The target is dTDP-4-dehydrorhamnose 3,5-epimerase from Acidimicrobiia.

Target sequence: MKATRSDAAGFAEVHEAYFSRVDPDAVRAWKRHSEMTVNVVVPVGHVRFVVAVDDETFQEFDLGPEHDYGRLTIEPGIWFGFKGGEEGGLVLNLANILHRPDEADGAELEHFDYIW

Starting antibody Fv, numbered sequentially along each chain: VH: QVQLQQSDAELVKPGASVKISCKASGYTSTAYFIHWVKQKPEQGLEWIGYIRVLTGSTKYNEKFKGKATLTADKSSSTAYMQLNSLTSEDSAVYFCKMGNRPYWGQGTTLTVSS VL: DIVMTQSQKFMSTSLGNRVSVTCKASQNIFNPLAWFQQKPGQSPKTLIYSASRRFSGVPDRFTGSGSGTDFTLTINNVQSEDLAEYFCQQQLSSPRTFGGGTKLEIK

Structure prediction before any mutation:
């Protein structure tokens, strides 16, 4: 299972790579980066990523080896969140910048009218 | 326990205005939406619009622009819908609902009669 | 506006049977579709969101299915308390239009 390719759509040079464990049914939302291009894969388990297109419109991406394995790219300025499936999952983030707290925003779950 | 409490039934004359309230209790966030829905007897449901309580941002069904005005007071967790230039076609039960969450108000019956 | 059509205005069934209520969108709405139950004189009650997901406390005999334009609410093992009108609503875009409703009667 490939994580990233330089000739693929959404590619950004990797400056920091890290894993995040997502517990079964755990929800982490909402996040927005002003600078980071988010590139994630789920090599183990199942994690549903949700992108808020606007206040009412959402796109869901069920990532995992037995779901839709692939690299999801989320451009800067886009709100997103994620939920662990029944077995949870492991997320690999291929960040194009080093972590900086001042480039990211958070909001509470109710900020968007999405039902997790 | 989350509850949406709406104001009492109204009996009004044509041409008047009315303001219906929807107070949320038992919910700790102010970052939610209140949607308004119209139901006439023996007819379906019509979506009027929503308001984001935290910011006052609104969106309306075009059919109700000019008829309905949505406001909110986040400090009291209360949303309002004002209906203007009332006619008999505005006689209905009006519900508030907390976004896509399963919380509905009890409904407010509006009767427009001469 | 996205037109939501519930072609069955009335349905009649017996206790313990399985019934299916259908809802058709005039264009692809992907999966943001909700189902509501409304008993006479009451507020609507939300049963299903995102086409197939049940809210907590909704009996598992209620199942939602479909995506795109064709959606179904299935009630297995119909109970007497299921006497109600059932509405679909697309939640993709404003205005959030409802279907015309389907009244379920129990013989």
């Amino acid at each position: 299972m490939k994580a990233t390719r330089s000739d693929a759509a959404g590619f950004a040079e990797v400056h920091e790579a890290y894993f995040s464990r997502v517990d079964p049914d755990a929800v982490r939302a909402w996040k927005r980066h002003s600078e980071m291009t988010v590139n994630v894969v789920v090599p183990v388990g199942h994690v549903r990523f949700v992108v808020a297109v606007d206040d009412e419109t959402f796109q869901e991406f069920d990532l995992g080896p037995e779901h839709d394995y692939g690299r999801l790219t989320i451009e800067p300025g886009i709100w997103f969140g994620f939920k662990g499936g029944e077995e949870g999952g492991l997320v690999l983030n291929l960040a194009n910048i080093l972590h900086r707290p001042d480039e990211a925003d958070g909001a509470e779950l109710e900020h968007f009218d999405y039902i997790w | 326990q989350v509850q949406l409490q709406q104001s009492d039934a109204e009996l009004v004359k044509p041409g008047a205005s009315v303001k219906i309230s929807c107070k949320a209790s038992g919910y700790t966030s102010t970052a939610y939406f209140i949607h308004w829905v119209k139901q006439k007897p023996e007819q379906g449901l019509e979506w009027i619009g929503y308001i984001r309580v935290l910011t006052g941002s609104t969106k309306y069904n075009e059919k109700f622009k000019g008829k309905a005005t949505l406001t909110a007071d986040k400090s009291s967790s209360t949303a309002y819908m004002q209906l203007n230039s009332l006619t008999s076609e505005d006689s209905a039960v009006y519900f508030c609902k907390m976004g896509n969450r399963p919380y509905w108000g009890q409904g407010t019956t509006l009767t427009v009669s001469s | 506006d996205i037109v939501m059509t519930q072609s069955q205005k009335f349905m009649s069934t017996s206790l313990g049977n399985r019934v299916s209520v259908t809802c058709k969108a005039s264009q692809n709405i992907f999966n943001p579709l909700a189902w509501f139950q409304q008993k006479p004189g009451q507020s609507p009650k939300t049963l299903i969101y995102s086409a197939s997901r049940r809210f907590s406390g909704v009996p598992d005999r209620f199942t939602g299915s479909g995506s795109g334009t064709d959606f179904t609410l299935t009630i297995n093992n119909v109970q007497s308390e299921d006497l109600a009108e059932y509405f679909c609503q697309q939640q993709l875009s404003s205005p959030r239009t409802f279907g015309g409703g389907t009244k379920l009667e129990i013989k």

All structures and binding outcomes here are computed predictions, not laboratory measurements.

## Variant 1

Predicted binding verdict for heavy Y50->F + heavy R52->L + heavy N100->A + light F55->Y: worse than the starting design. Originally, heavy Y50 rests on target E56, heavy R52 salt-bridges target D55, heavy N100 hydrogen-bonds to target D113, and light F55 lies against target I115. The variant cannot be placed reliably. Removing polar groups may hurt, but no single substitution can be blamed.

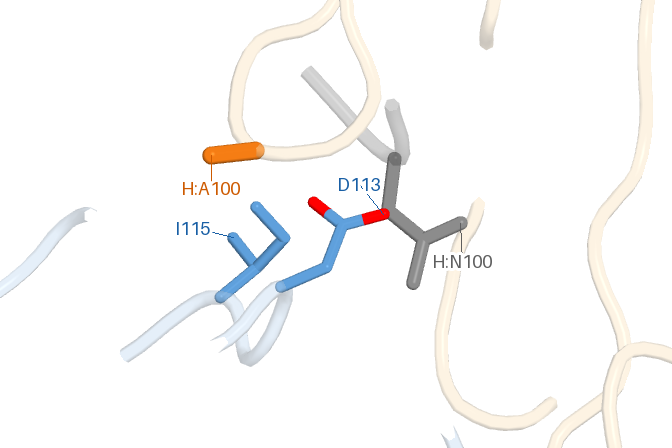
Heavy N100->A overlaid on the earlier pose, with the old side chain gray, the new one orange, and target D113 and I115 blue. Only one of the repeated predictions is pictured each time, with dashes for its possible hydrogen bonds; the text counts only contacts that most of the models share.

## Variant 2

Under heavy A31->K + light R53->K, predicted affinity moves downward. Heavy A31 sits against target E110, while light R53 salt-bridges target E60 and hydrogen-bonds to target Y114. Lysine keeps arginine's charge but offers fewer hydrogen-bond donors; without a dependable pose, that explanation is tentative.

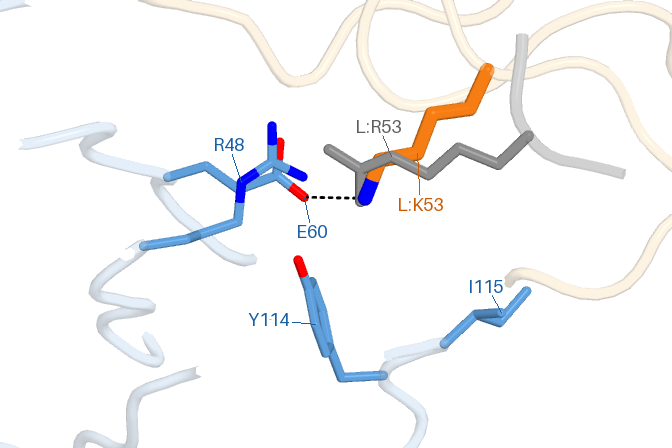
Light R53->K beside target R48, E60, Y114 and I115.

## Variant 3

Against the starting design, still the current lead, heavy S29->R + light R53->Y likely loses on predicted binding. The pair removes a hydroxyl near target E108, the serine's hydrogen-bond partner, and the charge paired with target E60. Either loss could matter, and the new contacts are uncertain.

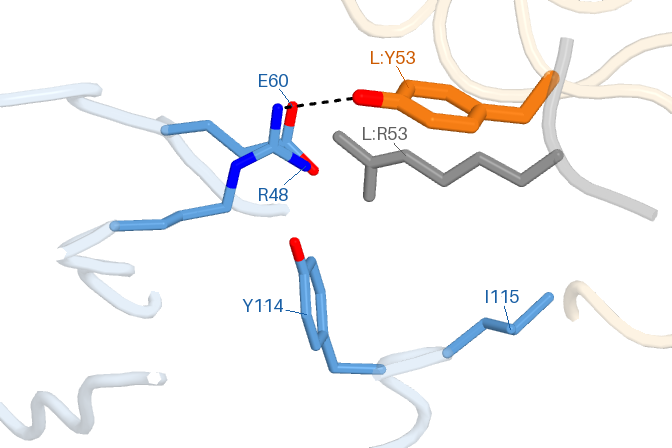
Light R53->Y beside target R48, E60, Y114 and I115.

## Variant 4

Carrying heavy R52->W, the binder is predicted to be impaired relative to the current lead. This CDR-H2 arginine pairs with target D55 and hydrogen-bonds to the backbone of target H111. No trustworthy pose emerges for tryptophan, whose broad, rigid ring may fit poorly between these target loops.

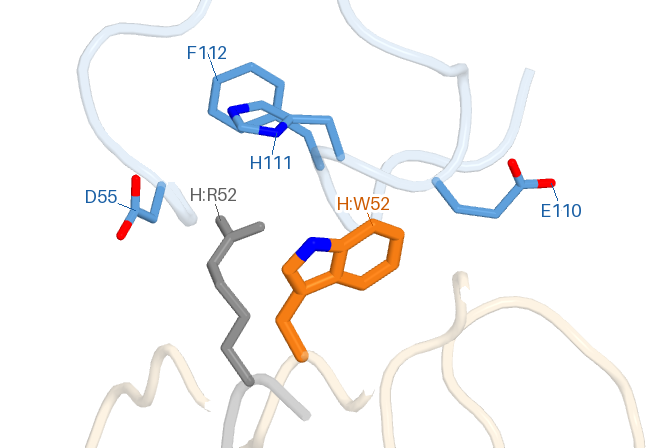
Heavy R52->W near target D55 and H111.

## Variant 5

For the heavy G99->W variant, the modelled interface binds worse. The CDR-H3 glycine only grazes target D113. The new arrangement is unresolved, but so large a side chain may crowd or reshape the binder's loop.

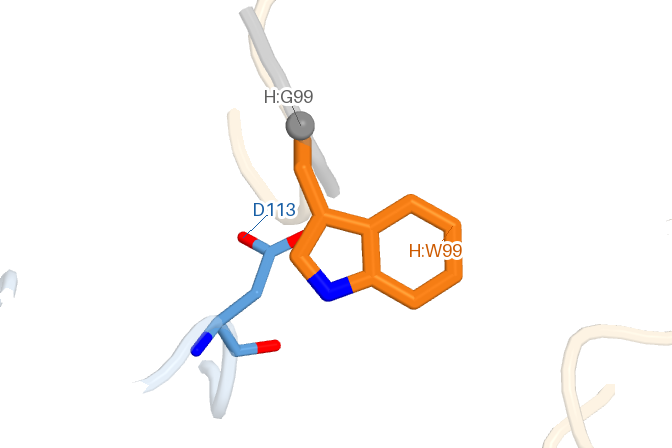
Heavy G99->W overlaid on the earlier pose near target D113.

## Variant 6

Predicted binding verdict for heavy F33->N + light F30->N + light P32->N + light L92->F: greatly improved. At heavy 33, a ring pressed against target D55 and D113 becomes an amide that hydrogen-bonds to target E56, plausibly a better match for this acidic patch.

Light 30 and 32 previously had no stable contacts. Now light N30 brushes target Q59, light N32 bonds to the backbone of target F58, and the unchanged light N31 bonds to target E60. Light 92 trades its backbone hydrogen bond to target T57 for glancing contacts. The credit cannot be divided, and all four substitutions enter the current lead.

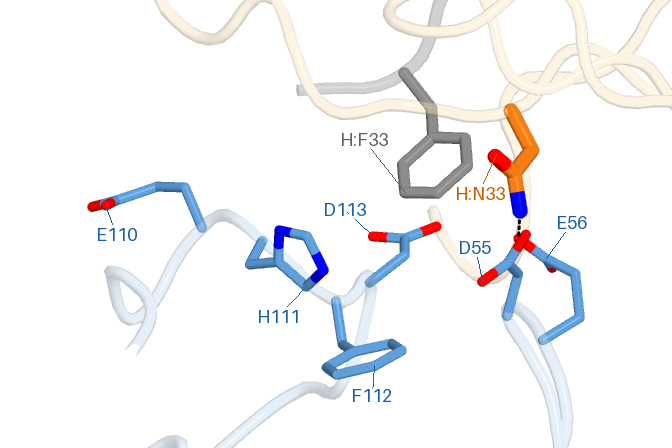
Heavy F33->N near target D55, E56 and D113.

## Variant 7

Under heavy R52->E + heavy R101->L, computed affinity drops sharply. In the current lead, heavy R52 bonds to the backbone of target H111, while heavy R101 salt-bridges target D113 and leans on I115. The variant has no reliable pose; removing two positive charges and adding a negative one probably suits this acidic surface poorly.

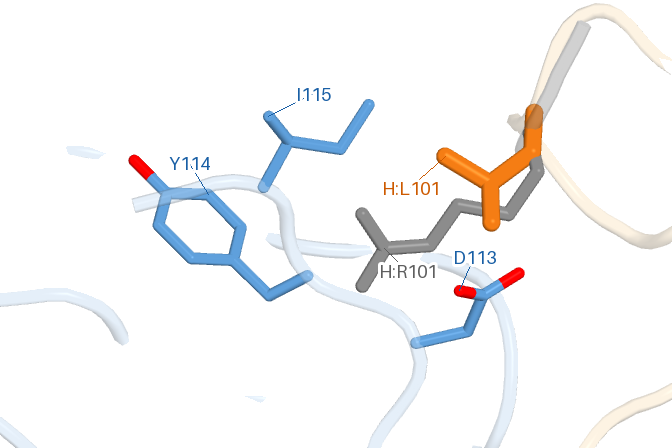
Heavy R101->L overlaid on the earlier pose near target D113, Y114 and I115.

## Variant 8

Against the current lead, light Y49->F likely wins on predicted binding. Both rings at this framework position lie against target I115, and dropping the hydroxyl may suit that nonpolar neighbor. However, light R53 loses its salt bridge to target E60, so the contacts do not fully explain the gain. The substitution is carried forward.

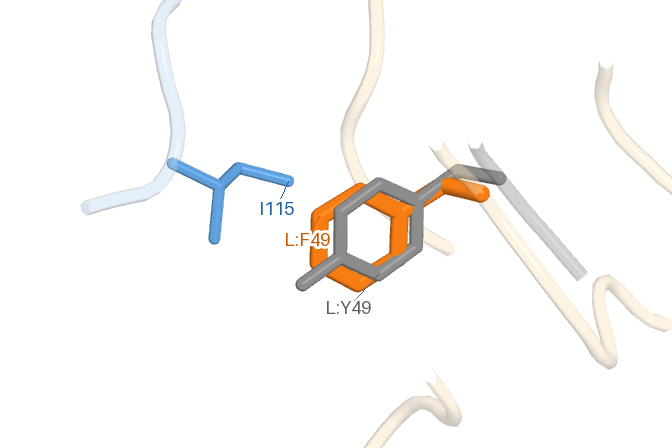
Light Y49->F beside target I115.

## Variant 9

Carrying heavy N33->D + light R96->A, the binder is severely impaired in predicted binding. In the current lead, heavy N33 hydrogen-bonds to target D55 and E56, and light R96 grips both the charge and backbone of target E56. The new pose is uncertain, but the pair plausibly adds repulsion while removing a countercharge.

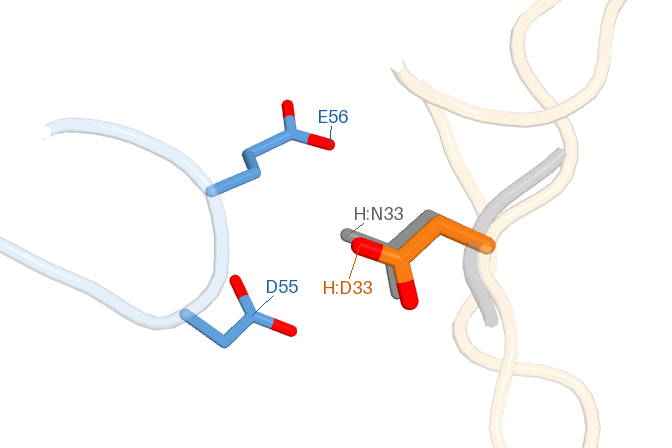
Heavy N33->D overlaid on the earlier pose near target D55 and E56.

## Variant 10

For the heavy Y50->R variant, the modelled interface binds far worse. Tyrosine hydrogen-bonds to target D55 and rests against E56. Arginine makes a salt bridge to target D55, but heavy N33 loses its bonds to both acids, and heavy H35 loses its bond to target E56. One new charge pair apparently cannot repay a disrupted network.

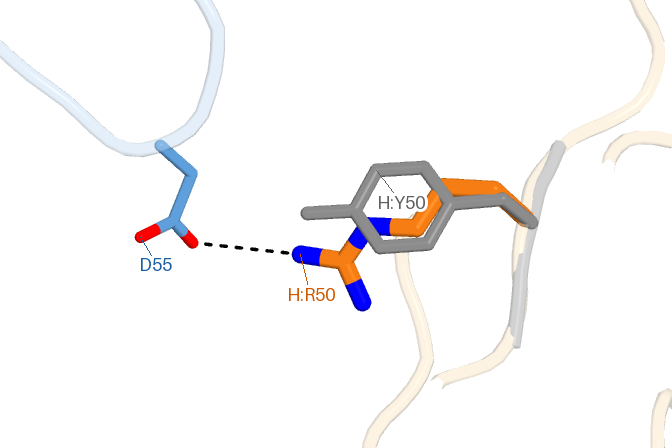
Heavy Y50->R near target D55, with the old binder overlaid on the new pose.

## Variant 11

Predicted binding verdict for light R96->P: much worse. The CDR-L3 arginine's salt bridge and hydrogen bond to target E56 disappear, and proline makes no lasting contact. Heavy N33, N100 and R101 also lose hydrogen bonds, suggesting that the missing anchor, or proline's rigid backbone, unsettles the wider interface.

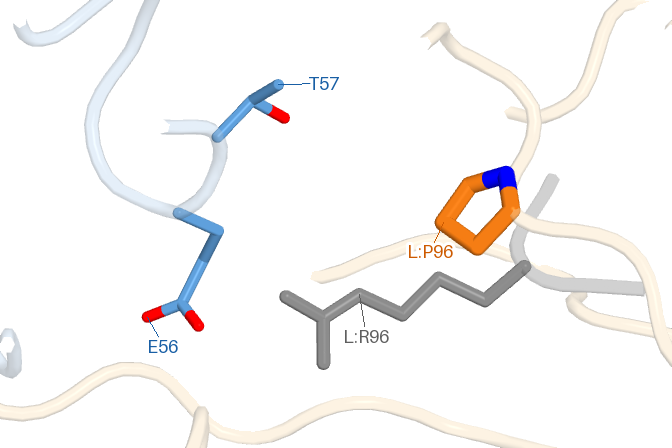
Light R96->P beside target E56 and T57.

## Variant 12

Under heavy R52->G, predicted affinity hardly moves. Glycine gives up the salt bridge to target D55 and the bond to the backbone of target H111, while heavy N33 settles against target E56. The arginine thus seems dispensable here, and the earlier tryptophan may have suffered from bulk more than lost charge, though in a different background. The current lead keeps arginine.

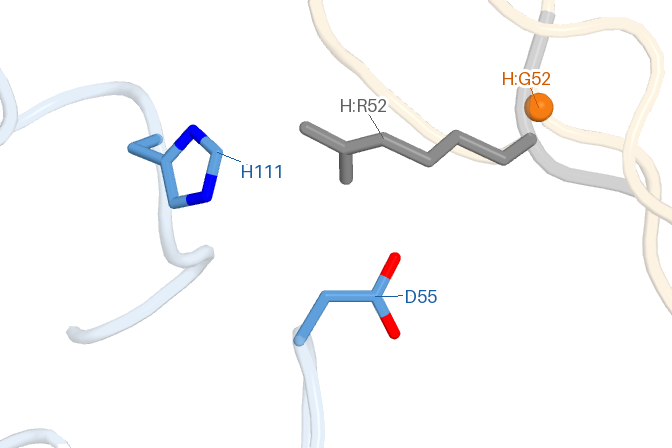
Heavy R52->G near target D55 and H111.

## Variant 13

Against the current lead, heavy S29->R + heavy R52->W + heavy N100->Y + light S50->R likely loses heavily on predicted binding. The heavy and light serines only skim target E110 and E60, respectively, whereas heavy N100 links the backbones of target E56 and D113. Tyrosine may break that link, and the tryptophan was already unfavorable alone. With no dependable pose, the causes remain entangled.

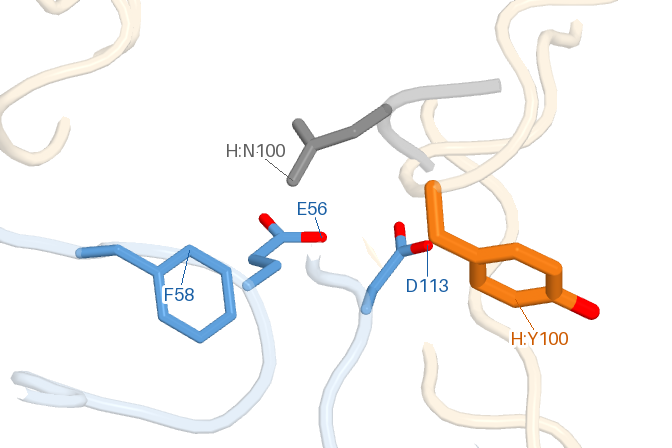
Heavy N100->Y overlaid on the earlier pose near target E56, F58 and D113.

## Variant 14

Carrying heavy A31->D + heavy S57->D, the binder is improved in predicted binding over the current lead. Heavy 31 goes from grazing target E110 to grazing E110 and H111, and heavy 57 has no stable contact before or after. Heavy H35 and R52 lose some packing. These contacts do not explain the gain, but both substitutions join the current lead.

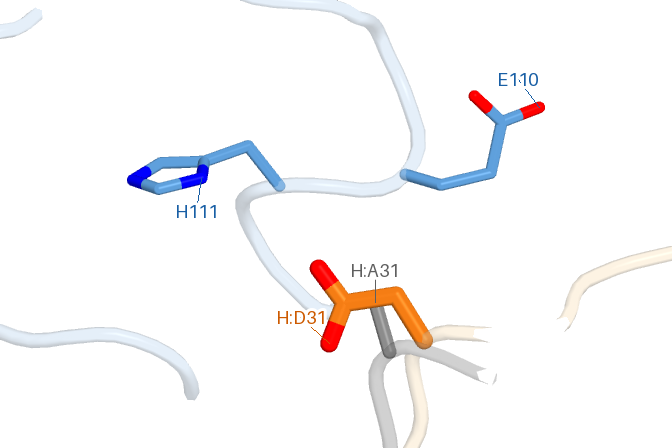
Heavy A31->D near target E110 and H111.

## Variant 15

For the heavy K59->R + light F55->L variant, the modelled interface binds much worse. Heavy 59 keeps its salt bridge to target D54, but leucine scarcely reaches target I115, where phenylalanine rested. Heavy N33, Y50 and N100 lose hydrogen bonds to target D55 or E56. Those losses seem to outweigh extra packing on target E56 and a restored bridge from light R53 to target E60. Neither substitution is tested alone.

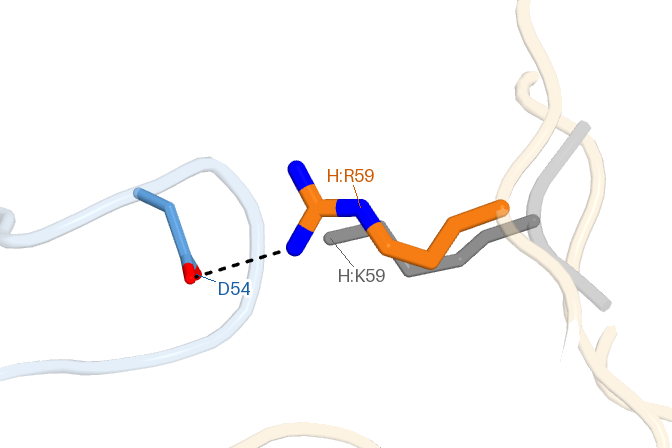
Heavy K59->R beside target D54.

## Variant 16

Under heavy S29->F + heavy R101->Y + light N32->A + light F55->M, expected affinity falls steeply. In the current lead, heavy S29 touches target E110, light N32 skims target F58, and light F55 lies against target I115. Heavy R101 salt-bridges target D113 and bonds to the backbone of target Y114. Losing its charge is a plausible cause, but the effects are mixed and the new pose is unclear.

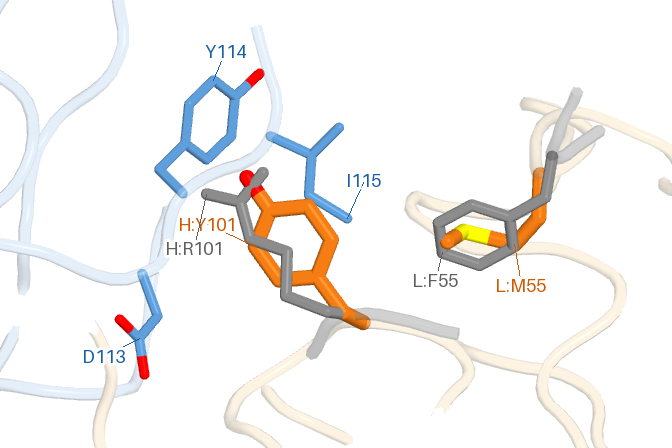
Heavy R101->Y + light F55->M near target D113, Y114 and I115.

## The resulting design

The best design, predicted to bind far better than the start, carries heavy A31->D + F33->N + S57->D and light F30->N + P32->N + Y49->F + L92->F.

Final sequence: VH: QVQLQQSDAELVKPGASVKISCKASGYTSTDYNIHWVKQKPEQGLEWIGYIRVLTGDTKYNEKFKGKATLTADKSSSTAYMQLNSLTSEDSAVYFCKMGNRPYWGQGTTLTVSS VL: DIVMTQSQKFMSTSLGNRVSVTCKASQNINNNLAWFQQKPGQSPKTLIFSASRRFSGVPDRFTGSGSGTDFTLTINNVQSEDLAEYFCQQQFSSPRTFGGGTKLEIK

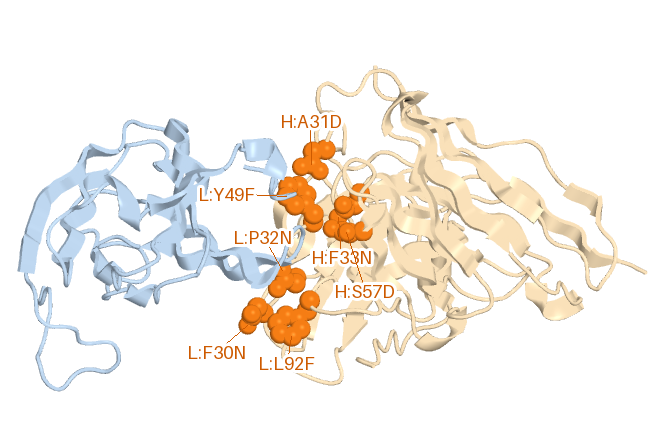
The final complex, with the target pale blue, the binder pale orange, and side chains that differ from the start as orange spheres.

## What this target wants

The predictions favor hydrogen-bond donors and well-placed positive charges around two acidic target loops. Heavy N33, H35 and Y50, with light R96, surround target D55 and E56, while heavy K59 pairs with target D54. Heavy N100's small amide links the loops, and heavy R101 pairs with target D113. Nearby, the models favor phenylalanines at light 49 and 55 against target I115, and a polar CDR-L1, with light N31 reaching target E60.

The predictions disfavor tryptophan at heavy 52 or 99, arginine at heavy 50 and proline at light 96. Combinations replacing heavy N33, N100, R101 or light F55 also fare poorly. Charge alone is a weak guide: heavy R52 can go with little predicted effect, and a pair of peripheral aspartates at heavy 31 and 57 helps. Preserving the network around target D55 and E56 appears to matter more than adding salt bridges.